# A nanobody against a Streptomyces acyl carrier protein

Target, an acyl carrier protein from Streptomyces: MAVFDPSALLALPHDVSVLRALDVGVRAQILESRLCRTLGRALGVPPAHRIPADRPLRVLGVDSLLALHLKQQLERALRVRTVAHDQLREATLAQLAALLAEEVARPQEAAAAGVAGR

Starting nanobody: EVQLQASGGGLVQAGGSLRLSCAASGRSLSTYNMAWFRQAPGKEREFVTAIYVFGGRTSYTDSVKGRFTISRDNAKNTVYLEMNSLKPEDTAVYYCATTRGLRDDDDFTESSMQYWGQGTQVTVSS

Modelled complex:
């Protein structure tokens, strides 16, 4: 059974300005906590158990299709560009949260709009 | 802001070896893809090699495969380029560069790099 629920990712804060106002370290901690909870629900892990933030996503059972879906949902929810989905599988949740914390503070409209279509 | 300092260049005879270093300050390299580019006299700057942000995945231009090895040490905030079996056509200024957020269909190009080092000269005599 596919346990990935994209709506669980939409529980992340959608107001990027709130995240931008925080220190980057605090922003990373919030994102990591939300990602662990969201991915745990998507993978069907019981609520009493936490997904480890220090294991690569591929080891946690995230295949290429799930990684692509996760990438798309994160980019949509946070209005950021992340890494290629195969790179996402090599990241730990801690590493991914650190990257997203940096990307949220970057102006994204010019990078997303101008380069992607050409 | 990320500042990159490339070093380790010099004069070497054909067949020789050099190790380039690219040390970063300002931010950790742990969230960046890192690349080496080079520019020979009178030519455009070209991609040489890259190491992706996670998992140690690498990419090489065809002319350096098997001779050059890229690696990173995030604890030292440094990227390395080990160059072996050097040829006179490897003579160039070598630049390190960083970027975050490559898409699934993007390549390492000059326009996709965010930060650039000043470069280090490599000269290979015949």
């Amino acid at each position: 059974m596919a346990v990935f629920d994209p709506s669980a990712l939409l529980a992340l804060p959608h107001d990027v300005s709130v995240l931008r106002a925080l220190d980057v370290g605090v922003r990373a901690q919030i994102l990591e906590s939300r990602l662990c909870r969201t991915l745990g629900r998507a993978l069907g892990v019981p609520p009493a158990h936490r997904i480890p933030a220090d294991r690569p996503l591929r080891v946690l059972g995230v295949d290429s299709l799930l990684a692509l879906h996760l990438k798309q949902q994160l980019e949509r929810a946070l209005r950021v560009r992340t890494v290629a989905h195969d790179q996402l599988r090599e990241a730990t949740l801690a590493q991914l949260a650190a990257l997203l914390a940096e990307e949220v503070a970057r102006p994204q409209e010019a990078a997303a709009a101008g380069v992607a279509g050409r | 802001e990320v500042q990159l300092q490339a070093s380790g260049g010099g004069l070497v005879q054909a067949g020789g070896s050099l190790r380039l270093s690219c040390a970063a300050s300002g931010r950790s390299l742990s969230t960046y893809n890192m690349a080496w580019f080079r520019q020979a006299p009178g030519k455009e700057r070209e991609f040489v090699t890259a190491i992706y942000v996670f998992g140690g995945r690498t990419s090489y231009t065809d002319s350096v495969k098997g001779r050059f090895t890229i690696s990173r040490d995030n604890a030292k905030n440094t990227v390395y380029l080990e160059m072996n079996s050097l040829k006179p056509e490897d003579t160039a200024v070598y630049y390190c560069a960083t970027t975050r957020g490559l898409r699934d269909d993007d390549d390492f190009t000059e326009s996709s790099m965010q930060y650039w080092g000043q470069g280090t000269q490599v000269t290979v005599s015949s």

The site combined a nonpolar patch around target Ala98 and Leu99 with acidic Glu102 and Glu103 and basic Arg81 and Arg106. Binder Thr31 (CDR1) and Phe54 (CDR2) covered the patch, while CDR3 met the charged residues and target Ala84 and His85. Numbering is sequential along each chain, following no antibody scheme.

All structures and binding effects described here were inferred by computation rather than observed.

## 1. G101Q + Q114E

In CDR3, binder Gly101 grazed target Thr82, and binder Gln114 hydrogen-bonded to target Arg106. The predicted affinity conferred by G101Q + Q114E exceeded that of the starting design, and this mutant became the baseline.

The new glutamine lay against target Arg81 and Arg106 and hydrogen-bonded to target Glu103, while the glutamate formed a salt bridge with target Arg106. A neutral amide plausibly suited the mixed charges, though either mutation could have supplied the gain.

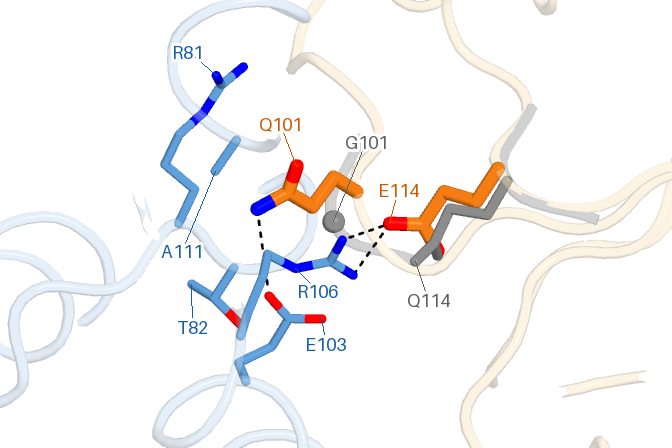
G101Q + Q114E with target Arg81, Glu103 and Arg106; old side chains are gray, new ones orange and target residues blue. The close-ups each come from a single predicted structure, whose polar contacts are dashed; some don't hold up in repeat predictions, and the text doesn't count them.

## 2. Q101G + D104P

Binder Gln101 touched target Arg81, Glu103 and Arg106; binder Asp104 rested against target Lys71, Ala84 and His85, hydrogen-bonding to the histidine's side chain and backbone. With Q101G + D104P, the nanobody was predicted to bind far worse than the baseline.

The pose shifted, leaving glycine skimming target Val83 and Leu99 and proline against target Arg81. Binder Val53 also lost its backbone hydrogen bond to target Gln87. Removing polar side chains while altering backbone flexibility probably unsettled CDR3.

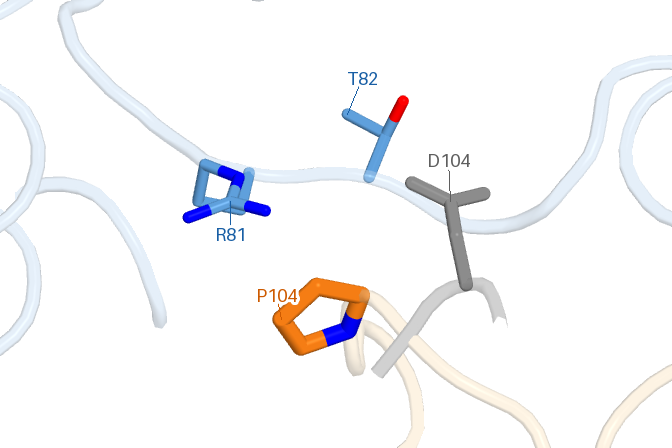
D104P with target Arg81 and Thr82, the old binder laid onto the new pose.

## 3. Q101K + E114V

Binder Gln101 lay among target Arg81, Glu103 and Arg106, and binder Glu114 paired with the latter arginine. Against the baseline, the computed outcome for Q101K + E114V was a large loss.

Lysine only brushed target Val83, and valine found no lasting partner. The target's arginines may have repelled the lysine just as the compensating acid was removed.

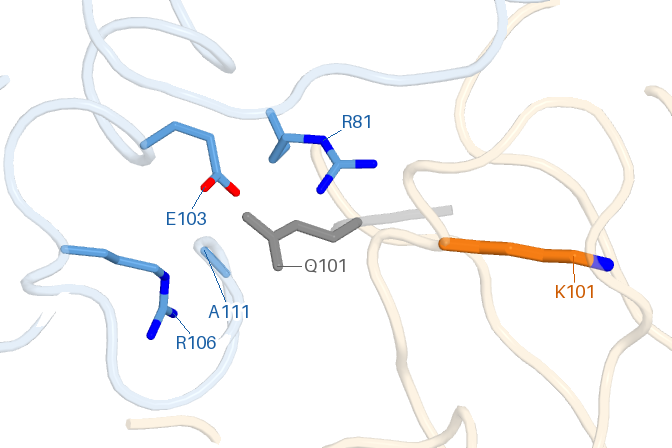
Q101K with target Arg81, Glu103 and Arg106.

## 4. R27Y + Q101M

Binder Arg27, in CDR1, formed a salt bridge with target Glu102, and binder Gln101 hydrogen-bonded to target Glu103. Once R27Y + Q101M was made, the modelled interaction was weakened.

In a shifted pose, tyrosine made no stable contact, and methionine settled against target Arg81 and Thr82. Packing alone apparently could not replace the lost polar interactions.

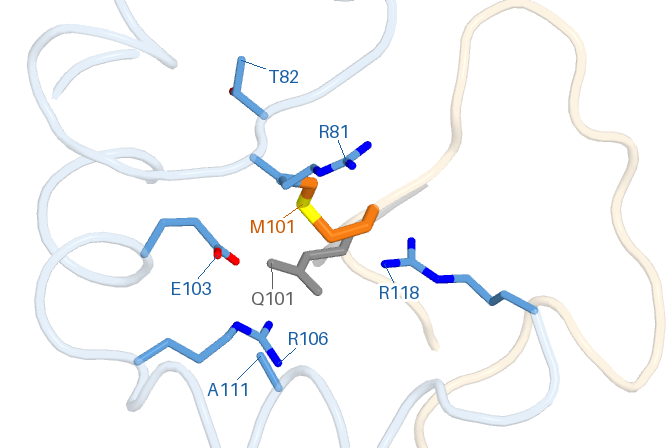
Q101M with target Arg81, Thr82, Glu103 and Arg106.

## 5. S30D + R103D

Binder Ser30, in CDR1, had no persistent target contact, and binder Arg103, in CDR3, lightly touched target Ala84. S30D + R103D appeared beneficial to predicted binding, and both mutations joined the baseline.

Binder Asp103 formed a salt bridge with target Lys71, and neighboring Leu102 regained a backbone-to-backbone hydrogen bond with target Ala84 that the starting design had made. Charge reversal probably suited a region bearing target Lys71 and Arg81. Binder Asp30 remained unengaged, although an indirect contribution could not be excluded.

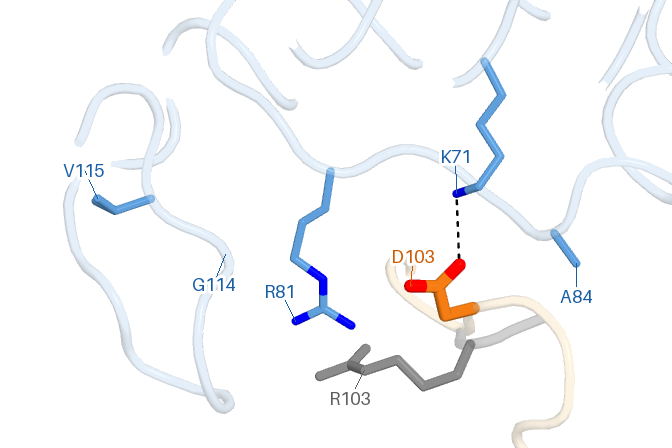
R103D with target Lys71, Arg81 and Ala84.

## 6. R100N + Q101G

Binder Arg100, in CDR3, stretched over target Leu99 and Glu102 and formed a salt bridge with target Glu103, despite the nearby positive charge of target Arg106. Binder Gln101 now hydrogen-bonded to target Arg81 and Glu103. The predicted affinity conferred by R100N + Q101G trailed far behind that of the new baseline.

Asparagine hydrogen-bonded to target Glu103 and Arg106, while glycine scarcely reached target Thr82. Any relief from repulsion seemed outweighed by the combined loss of packing, charge pairing and the glutamine's bonds.

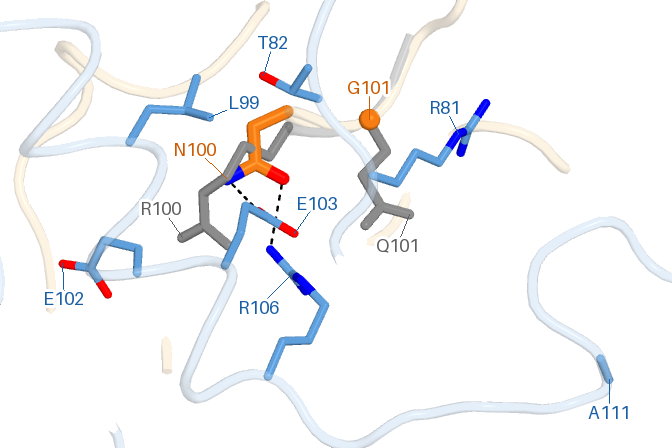
R100N + Q101G with target Arg81, Leu99, Glu102, Glu103 and Arg106.

## 7. R27Y + L102F

Binder Arg27 paired with target Glu102, and the backbone of binder Leu102 bonded to that of target Ala84. With R27Y + L102F, the nanobody was expected to bind far worse.

Tyrosine again lacked a steady partner. Phenylalanine leaned on target Arg81 and Thr82 and made a backbone hydrogen bond to target Lys71. The pose moved, and binder Val53 lost its bond to target Gln87. The bulky ring may have displaced CDR3, compounding the loss of the salt bridge.

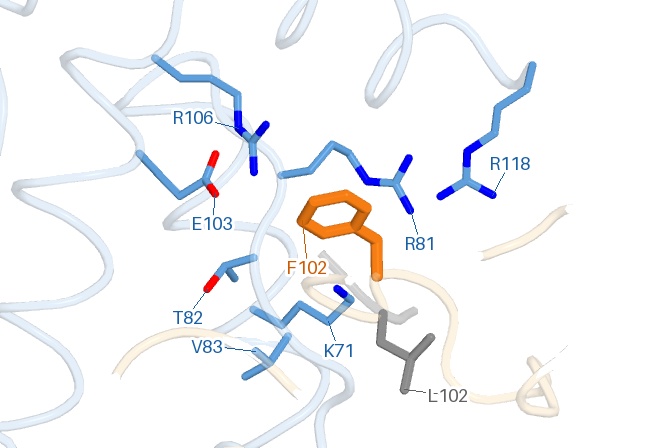
L102F with target Lys71, Arg81 and Thr82.

## 8. Y52K + D104N

Binder Tyr52, in CDR2, rested on target Gln87, while binder Asp104 engaged target Ala84 and His85. Relative to the baseline, the predicted outcome for Y52K + D104N was a loss.

Lysine kept contact with target Gln87, but asparagine disengaged. Since asparagine resembles aspartate in size, the hydrogen bonds to target His85 probably depended on the carboxylate, though losing the aromatic ring may also have mattered.

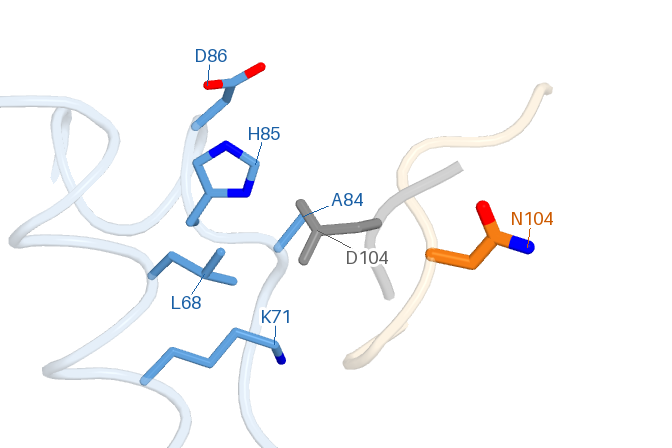
D104N with target Lys71, Ala84 and His85.

## 9. T31S + E114K

Binder Thr31 sat against target Ala98 and Leu99, and binder Glu114 paired with target Arg106. Once T31S + E114K was made, the computed interaction was severely undermined.

Neither replacement held a contact, binder Gln101 lost some packing, and binder Arg27 now lay near the like charge of target Arg106. Serine lacked the methyl group that presumably suited the nonpolar patch, and lysine likely turned attraction into repulsion.

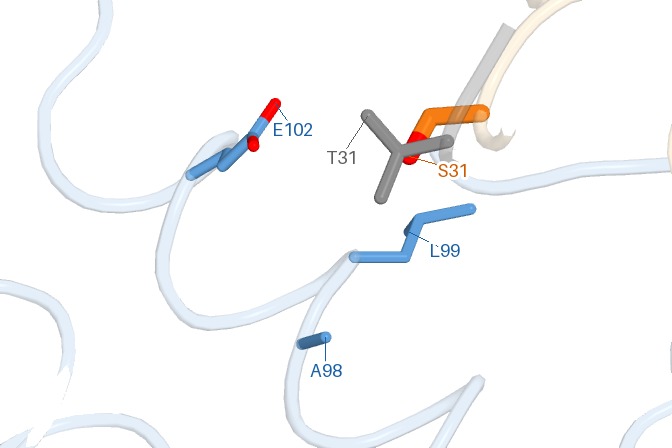
T31S with target Ala98, Leu99 and Glu102.

## 10. V53Y + R100K

Binder Val53 made a backbone hydrogen bond to target Gln87, and binder Arg100 spanned target Leu99, Glu102 and Glu103. V53Y + R100K appeared highly detrimental to predicted binding.

No reliable pose emerged, so contacts could not explain the result. Crowding by tyrosine and the loss of arginine's broad guanidinium group remained conjectures.

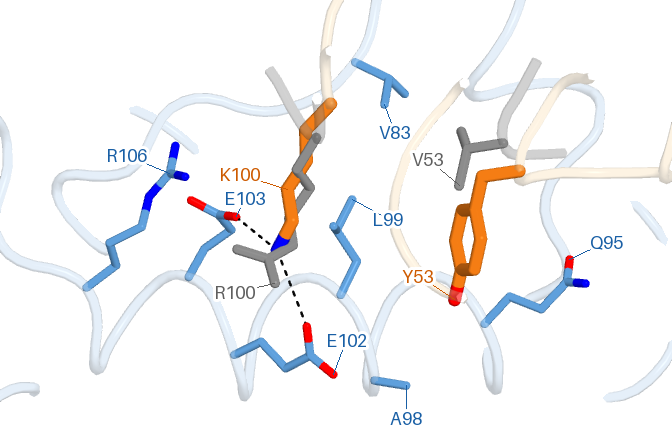
V53Y + R100K with target Val83, Leu99, Glu102 and Glu103.

## 11. V53A + Q101G

Binder Val53 bonded to target Gln87, and binder Gln101 to target Arg81 and Glu103. The modelled affinity conferred by V53A + Q101G fell far below that of the baseline.

Alanine only grazed target Gln87, and glycine target Thr82 and Val83. Elsewhere, binder Arg27 lost its salt bridge, binder Phe54 left target Leu99, and binder Leu102 traded its backbone bond for packing against target Arg81. Trimming both loops apparently loosened the wider interface.

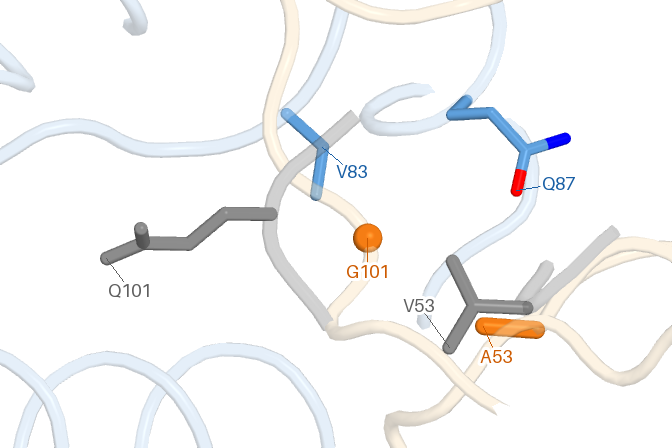
V53A + Q101G with target Val83 and Gln87, the old binder laid onto the new pose.

## 12. G55R + D104S

Binder Gly55, in CDR2, made glancing contact with target Glu90, and binder Asp104 hydrogen-bonded to target His85. With G55R + D104S, the nanobody was predicted to bind much worse.

The mutant could not be placed with confidence, leaving the cause uncertain. Serine may have been too short to replace aspartate, or CDR2 may have needed glycine's backbone freedom.

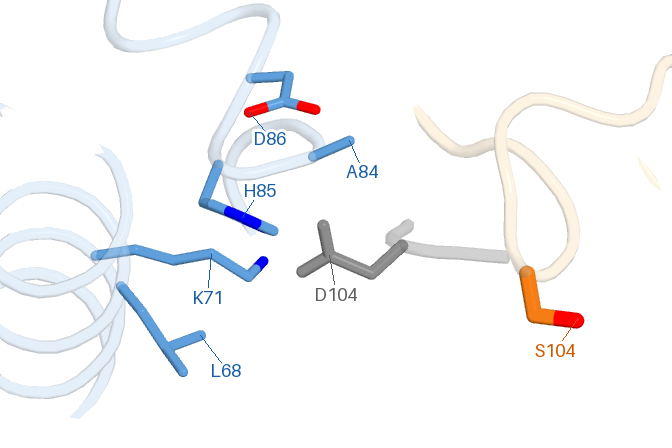
D104S with target Lys71, Ala84 and His85, the mutant laid onto the baseline pose.

## 13. Y52I + G55N

Within CDR2, binder Tyr52 lay against target Gln87, and binder Gly55 just reached target Glu90. Compared with the baseline, the computed outcome for Y52I + G55N was a heavy loss.

Again the pose was too uncertain to interpret. Introducing a branched side chain while removing a glycine might have distorted the loop carrying binder Phe54.

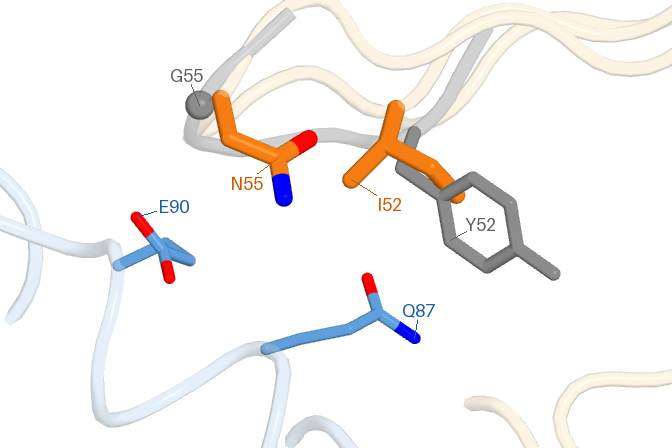
Y52I + G55N with target Gln87 and Glu90.

## 14. T31Y + Y52V

Binder Thr31 covered target Ala98 and Leu99, and binder Tyr52 met target Gln87. Once T31Y + Y52V was made, the predicted interaction was greatly weakened.

Both replacements kept those partners, and the new tyrosine also reached target Glu102. However, binder Val53 moved against target Val83 and lost its bond to target Gln87, while binder Gln101 lost its bond to target Glu103. Redistributing bulk probably spoiled the hydrogen-bond geometry.

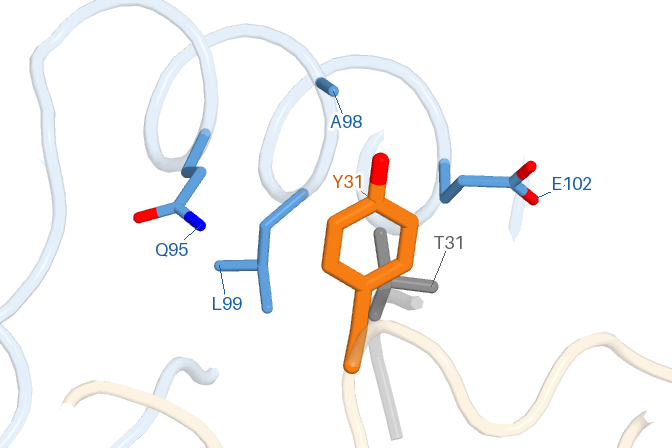
T31Y with target Gln95, Ala98, Leu99 and Glu102.

## 15. R100K + D103Q

Binder Arg100 and Asp103 formed salt bridges with target Glu103 and Lys71, respectively. R100K + D103Q appeared strongly detrimental to modelled binding.

Lysine paired with target Glu102 and Glu103 but lacked arginine's packing; glutamine hydrogen-bonded to target Lys71 and the backbone of target Thr82. Binder Thr31 gained a hydrogen bond to target Glu102, yet it and binder Gln101 lost some packing. The new polar contacts seemingly failed to offset a looser fit and the lost charge pairing with target Lys71.

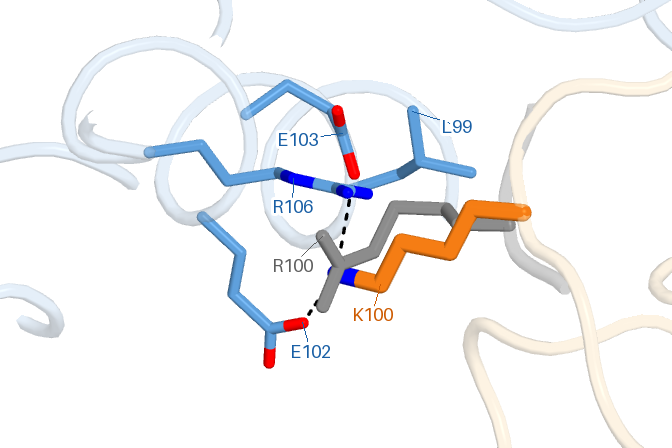
R100K with target Leu99, Glu102, Glu103 and Arg106.

## What the predictions favored

The best design by predicted binding was mutant 5, carrying S30D + G101Q + R103D + Q114E: EVQLQASGGGLVQAGGSLRLSCAASGRSLDTYNMAWFRQAPGKEREFVTAIYVFGGRTSYTDSVKGRFTISRDNAKNTVYLEMNSLKPEDTAVYYCATTRQLDDDDDFTESSMEYWGQGTQVTVSS

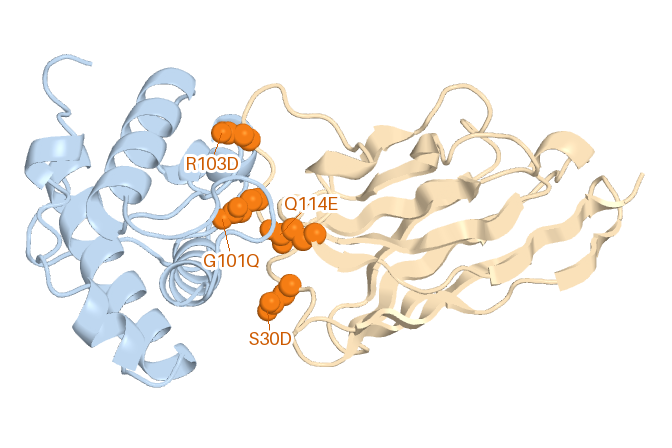
The final complex, with the target pale blue, the binder pale orange and side chains differing from the start as orange spheres.

The predictions favored charges matched locally: binder Arg27 and Arg100 opposite target Glu102 and Glu103, and binder Asp103 and Glu114 opposite target Lys71 and Arg106. Where target charges mingled, they favored a neutral amide at binder position 101. Binder Leu102 supplied a backbone bond to target Ala84, and binder Asp104 a carboxylate for target His85. Compact Thr31 and aromatic Phe54 of the binder covered the nonpolar patch, while its Tyr52 and Val53 held target Gln87.

Because mutations came in pairs, each preference remained an inference. On the binder, the predictions argued against removing the CDR3 acids, replacing Arg27, Arg100 or Gln101, resizing residues 31, 52 and 53, and enlarging Gly55 or Leu102. Even conservative substitutions featured in predicted losses, and new contacts did not compensate when established packing and hydrogen bonds gave way.